# Minibinder variants against PhnB from Bacteroidota

A phenylalanine stood out on a helix of the target, the PhnB protein from Bacteroidota, at one edge of a site rich in methionine, leucine and proline. Variants of a 68-residue minibinder were compared at this site. All structures and effects on binding were computed, and none was tested experimentally.

Target sequence: MFVPKSIVSESTFQLTESPLFIPPVTPQLCVIKPDLIQTSKNMASISSYLTFSGNCLEAMTFYKECLGGELVLQTVGESPLAAFMPSHMKHYVLNSTLTNDTLVLMGSDMVPETGLSHGNSISMMLRCNSEEQARTYYSRLATDGVPTHPLEDTFWGAVFGDLTDKFGNHWLLYFEKKSNA

Starting binder: QKVKYSDYEWLIIANFYLLNEREFKRKKHDEGKRLEYTRESRRFFLGYGFSDEAIDYIMEILFIIAAQ

The two are predicted to dock like this:
């Protein structure tokens, strides 16, 4: 007579107060929030550094128009090296930074001879402060780009979408639409 | 000048100067310091495939730029 054993894998039953493996598609014992980023003076910071193939000036100007902020950049033509470098490089961006209170985007035309590849593994996530802001940023960033996942309501009370912009860079837009009543 | 660097090579040279502009300006009038800084900088440029002759020429130009 064979007695089947209950299957208890190495995986742990998660009946604890800690939310470990609760997937977002099921009702939750607790709310799982998107990433909570903690910062302090003693920790390193991270920023986006975007690479372009001679059109960084156009791209960073576009991002300023989409997101606002202060754009500081240095072109080859504005540098002390301008007279020594080829004249076709005059508008190449050596360094640039778009900043506001909550974001930092950096960019340059430092493309290696092997060329530029955007890949598919990294996206910039915009955590928006209203549905209107999310829709406005999405519409602006998607101009002449690809709205790969249109901005729409999620079952957990958020607004979410993703896109690839006209320069080939990837964006996620997110707004938590509802405080639970 | 008939020296032909690629756009990428020019951007490496430009970024090296801009990142180290203070050092170039501090050392520009002292031949011993210029030679020492050129020697210290060699590994950086060798890592991007520049020849020793190219490195000496590039560093001389960058010190001329710093003196302007």
């Amino acid at each position: 007579m064979f007695v089947p054993k209950s299957i208890v894998s190495e995986s742990t039953f998660q009946l604890t107060e800690s939310p470990l493996f609760i997937p977002p598609v099921t009702p939750q014992l607790c709310v799982i929030k998107p990433d909570l980023i903690q910062t302090s003076k003693n920790m390193a910071s991270i920023s986006s550094y975007l690479t372009f193939s001679g059109n960084c000036l156009e791209a960073m100007t576009f991002y300023k128009e989409c997101l606002g902020g202060e754009l500081v950049l240095q072109t080859v033509g504005e540098s002390p090296l301008a007279a020594f470098m080829p004249s076709h490089m005059k508008h190449y961006v050596l360094n640039s930074t778009l900043t506001n209170d909550t974001l930092v985007l950096m960019g340059s035309d430092m493309v290696p001879e092997t060329g530029l590849s955007h890949g598919n593994s990294i996206s910039m996530m915009l955590r928006c402060n209203s549905e209107e802001q999310a829709r406005t940023y999405y519409s602006r960033l998607a101009t002449d780009g690809v709205p790969t996942h249109p901005l729409e309501d999620t079952f957990w009370g958020a607004v979410f979408g993703d896109l690839t912009d006209k320069f080939g860079n990837h964006w996620l837009l997110y707004f938590e639409k509802k405080s639970n009543a | 000048q008939k020296v032909k660097y690629s756009d990428y090579e020019w951007l490496i040279i430009a970024n090296f100067y801009l990142l180290n502009e203070r050092e170039f300006k501090r050392k520009k009038h002292d031949e011993g310091k210029r030679l020492e800084y050129t020697r210290e900088s060699r590994r950086f440029f060798l890592g991007y495939g520049f020849s020793d002759e190219a490195i000496d020429y590039i560093m001389e130009i960058l010190f001329i730029i710093a003196a302007q």

The binder's first helix lay across the site, while its third met target P80, L81 and F84. Each step mutated the template, meaning the best binder so far, and was judged against it.

## Step 1

W10→M + N15→L was predicted to weaken binding. Binder W10 had rested against target F84, M85, P86 and M89, whereas N15 only grazed the target. The variant could not be placed reliably, so loss of the broad indole ring was only a possible cause.

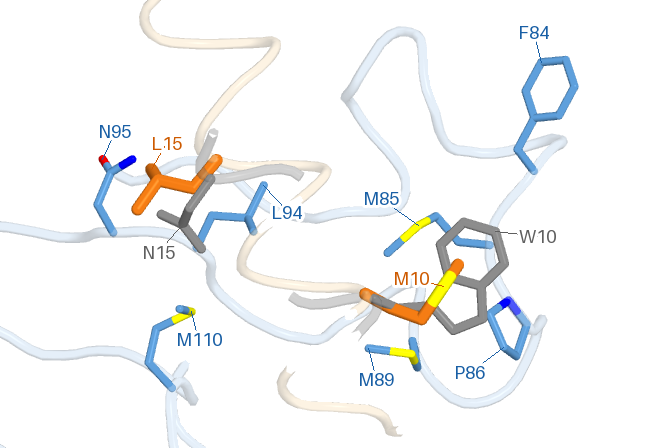
W10→M + N15→L is shown with old side chains in gray, new ones in orange, and target residues, including F84, M89 and L94, in blue. Here and below, any dashes link polar atoms that lie close in one sampled model; the text follows the consensus of the predictions, so the two can differ.

## Step 2

With E9→Q + L19→D, the modelled interaction became much stronger, and this variant became the template. Binder E9 had sat near target E113, so a neutral amide plausibly relieved charge repulsion. Neither new residue held a steady target contact, although binder L62 now reached target L81. The contributions of the mutations could not be separated.

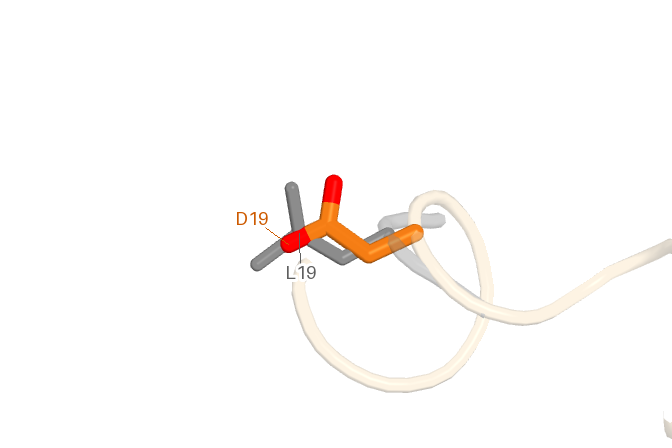
L19→D is shown with no target residue near enough to be drawn.

## Step 3

Y8→R + N15→E weakened the modelled interaction. Binder Y8 had covered target M110, V111 and P112. Arginine instead hydrogen-bonded to the V111 backbone and lay against P112 and E113, while binder I12 picked up M110 and position 15 stayed marginal. The new bond may not have repaid the lost aromatic packing.

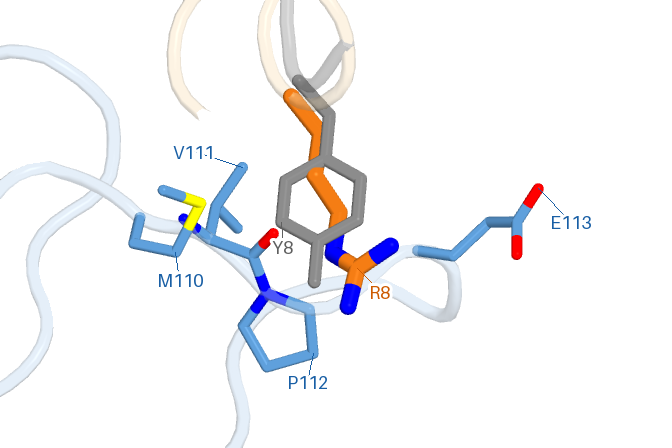
Y8→R is shown beside target M110, V111, P112 and E113.

## Step 4

Predicted binding was far weaker after D7→S + L62→Q. Binder D7 had hydrogen-bonded to target H88 and Y92, and binder L62 had touched target L81. No dependable pose emerged, but serine lacks aspartate's charge and reach, and polar glutamine may have been a poor partner for leucine.

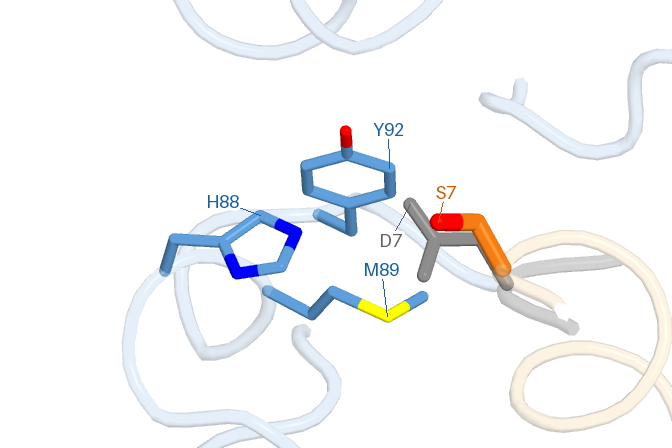
D7→S is shown with target H88, M89 and Y92.

## Step 5

Y8→L + Y17→F was predicted to weaken binding greatly. Leucine still met the target's M110–P112 loop, adding E113, and phenylalanine kept target P80 and L81. However, the binder shifted, losing the packing of its D7 against target H88 and its L62 against target L81. Either tyrosine may have helped set its orientation.

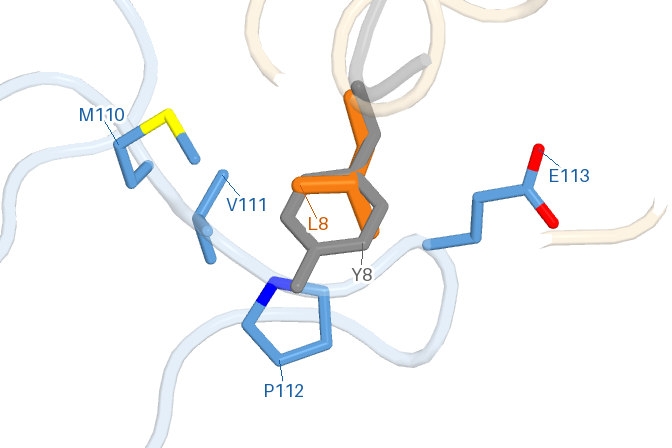
Y8→L is shown against target M110, V111, P112 and E113.

## Step 6

The modelled interaction got weaker with Y8→D + Y17→W. Tryptophan retained target P80 and L81, but aspartate kept only target V111, suggesting that a short, charged side chain covered this nonpolar stretch poorly. Binder S6 also lost its hydrogen bond to target E113, although binder L18 gained target L94.

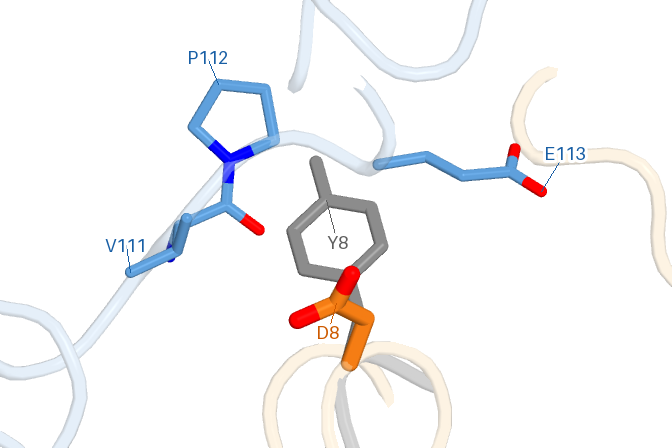
Y8→D is shown near target V111, P112 and E113, with the old binder laid onto the new pose.

## Step 7

For N15→R + E21→R, the prediction was weaker binding. Unlike the asparagine, binder R15 hydrogen-bonded to the backbone of target L94 and pressed against L94 and M110, while position 21 still only brushed target P80. Binder I12 gained target M110, and binder L62 lost target L81. These mixed changes did not clearly explain the result.

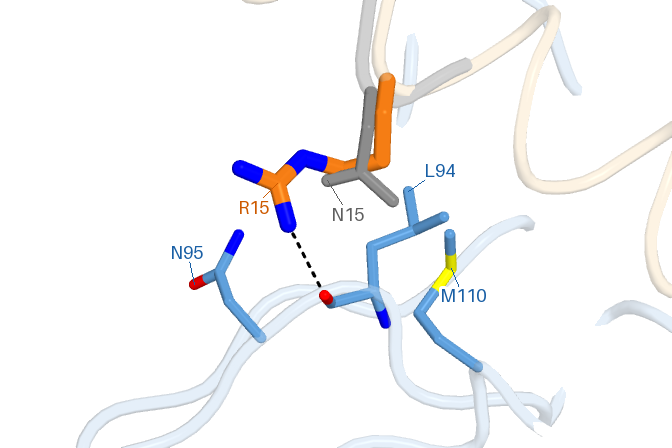
N15→R is shown beside target L94, N95 and M110.

## Step 8

W10→A + I65→F made the modelled interaction much weaker. Binder W10 and I65 had both leaned on target F84, with I65 also meeting P80 and L81, and the variant had no reliable placement. Alanine may have left a gap, phenylalanine may have crowded its neighbours, or both.

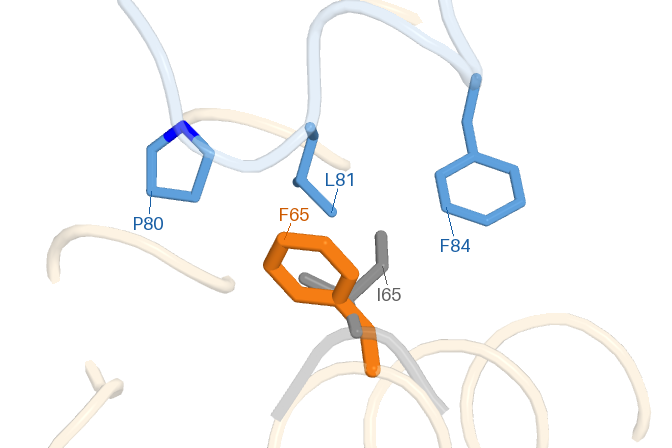
I65→F is shown with target P80, L81 and F84.

## Step 9

Predicted binding weakened sharply with I12→T + L62→V. Position 12 skimmed target M110 before and after, but the shorter valine no longer held target L81. The binder moved, and its D7 stopped packing against target H88. Reduced hydrophobic bulk may have altered how the helices were seated.

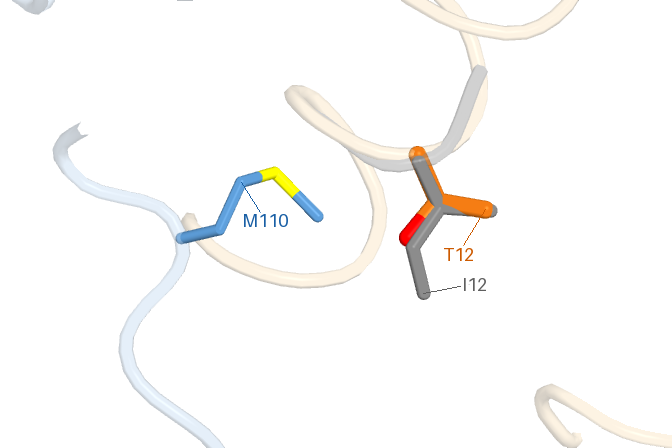
I12→T is shown next to target M110.

## Step 10

D7→T + A14→E was expected to weaken binding substantially. Binder A14 had nestled among target L81, M85 and L94, where a larger, charged group would probably fit poorly. Threonine also removed the carboxylate that had bonded to target H88 and Y92. Without a trustworthy pose, both explanations remained tentative.

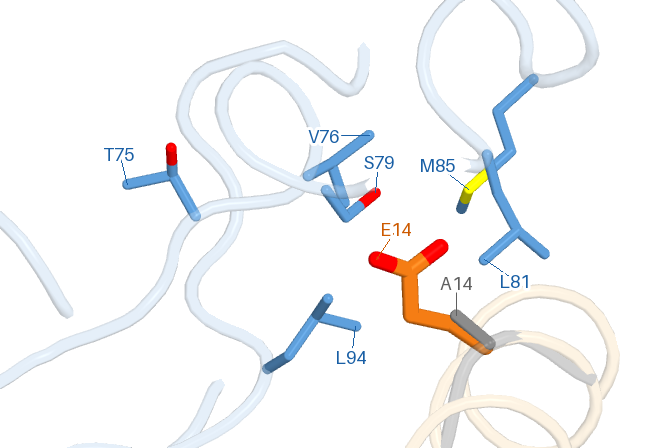
A14→E is shown among target residues including L81, M85 and L94, with the variant laid onto the earlier pose.

## Step 11

After I13→W + A14→T, the modelled interaction was far weaker. Tryptophan made fuller contact with target L81 than isoleucine had, but threonine lost target L81 and M85, keeping only L94, and the pose changed. This suggested that position 14 had little room beyond a methyl group.

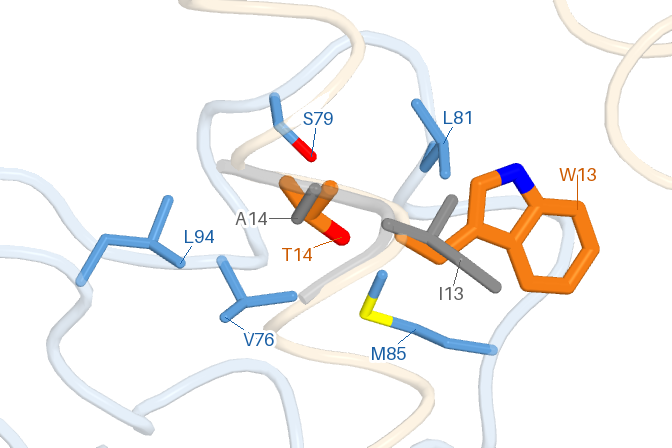
I13→W + A14→T is shown with target V76, S79, L81, M85 and L94.

## Step 12

I58→A + I65→V was predicted to strengthen binding, and both mutations entered the template. Valine kept target P80 and F84 but gave up L81, while binder I64 gained contact with F84. Trimming may have let the third helix settle more comfortably. Position 58 had no lasting target contact in either form, but could have contributed indirectly.

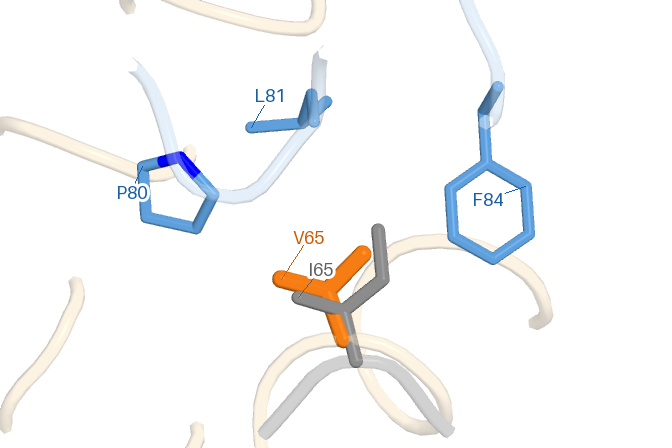
I65→V is shown beside target P80, L81 and F84.

## Step 13

With Y8→L + Q9→H, predicted binding became much weaker. Binder Y8 had lain along target M110, V111 and P112, while Q9 scarcely reached target E113. The variant's position was uncertain. As in step 5, leucine may have been a poor substitute for the flat ring, though a second mutation again clouded the comparison.

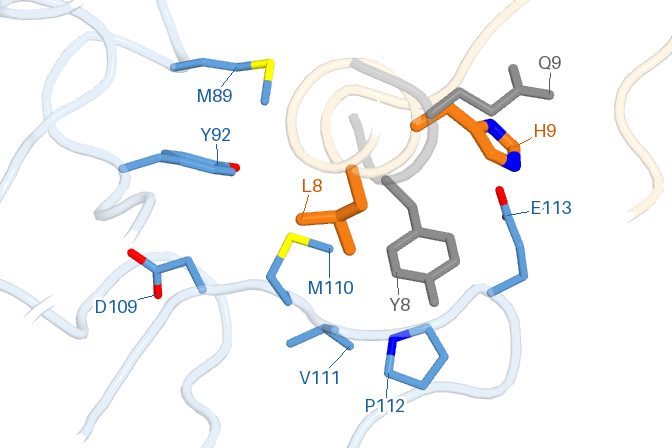
Y8→L + Q9→H is shown near target M89, Y92 and D109–E113, with the variant laid onto the earlier pose.

## Step 14

The modelled interaction got stronger with L11→M + K28→A, and the pair was carried forward. Methionine preserved leucine's contacts with target M89, Y92 and M110 and added L94 and D109. Its longer, flexible chain plausibly filled the space better. Position 28 made no steady target contact before or after, but its effect was not isolated.

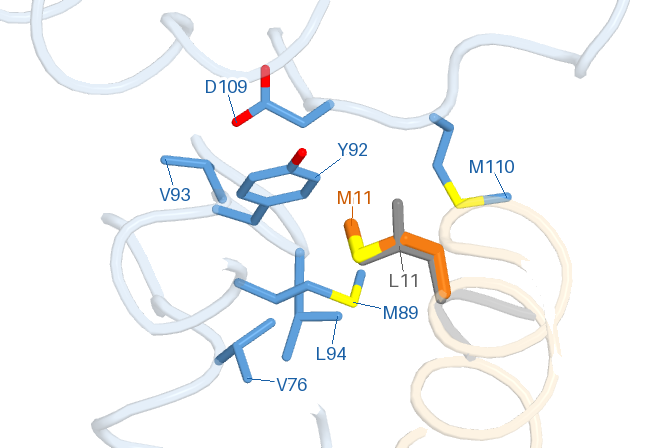
L11→M is shown among target residues including M89, Y92, L94, D109 and M110.

## Step 15

S6→N + V65→F greatly weakened predicted binding. Asparagine maintained the hydrogen bond to target E113, and phenylalanine added target L81 to P80 and F84. However, binder Y17 lost P80 and binder I64 lost F84, suggesting that the bulky ring displaced its neighbours.

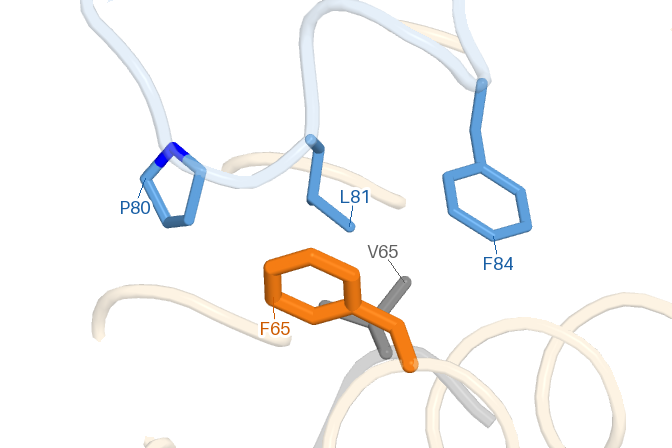
V65→F is shown with target P80, L81 and F84, with the old binder laid onto the new pose.

## Step 16

N15→F + Y17→H left the modelled interaction much weaker. Binder Y17 had rested on target P80 and L81, whereas histidine merely grazed P80, and binder F15 hardly reached target L94. The binder shifted, and its V65 met target L81. The smaller, more polar ring at position 17 may have covered this patch less well.

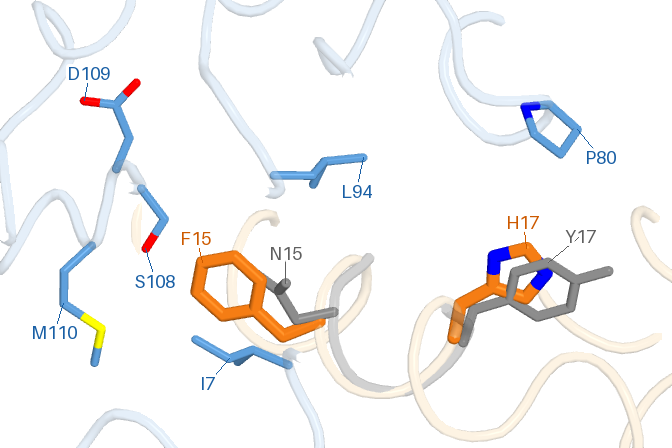
N15→F + Y17→H is shown near target residues including P80, L94 and M110, with the old binder laid onto the new pose.

## The final design and the target's preferences

The best design came from step 14 and carried E9→Q + L11→M + L19→D + K28→A + I58→A + I65→V. Its interface was modelled with confidence, and its predicted binding was much stronger than that of the starting binder.

Final binder: QKVKYSDYQWMIIANFYLDNEREFKRKAHDEGKRLEYTRESRRFFLGYGFSDEAIDYAMEILFIVAAQ

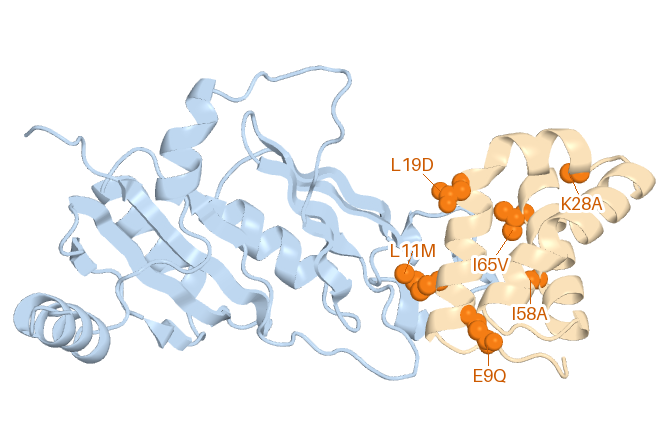
The final complex is shown with the target in pale blue, the binder in pale orange, and side chains that differ from the start as orange spheres.

Because mutations came in pairs, preferences at single positions remained inferences. On the binder's first helix, the predictions favored aromatic rings over the target's proline-containing patches: Y8 on M110–P112, W10 on F84–P86 and M89, and Y17 on P80 and L81. Between these rings, they favored a flexible methionine at 11 and a small alanine at 14. The preferred polar arrangement had binder D7 bonding to target H88 and Y92, binder S6 bonding to target E113, and a neutral glutamine at 9.

On the third helix, the predictions favored aliphatic I61, L62, I64 and V65 around target P80, L81 and F84. They argued against an acid near target E113, a larger residue at binder position 14, phenylalanine at 65, and replacement of binder D7, L62 or the interface aromatics. Every variant that replaced binder N15 also had weaker predicted binding, even when that position gained contacts.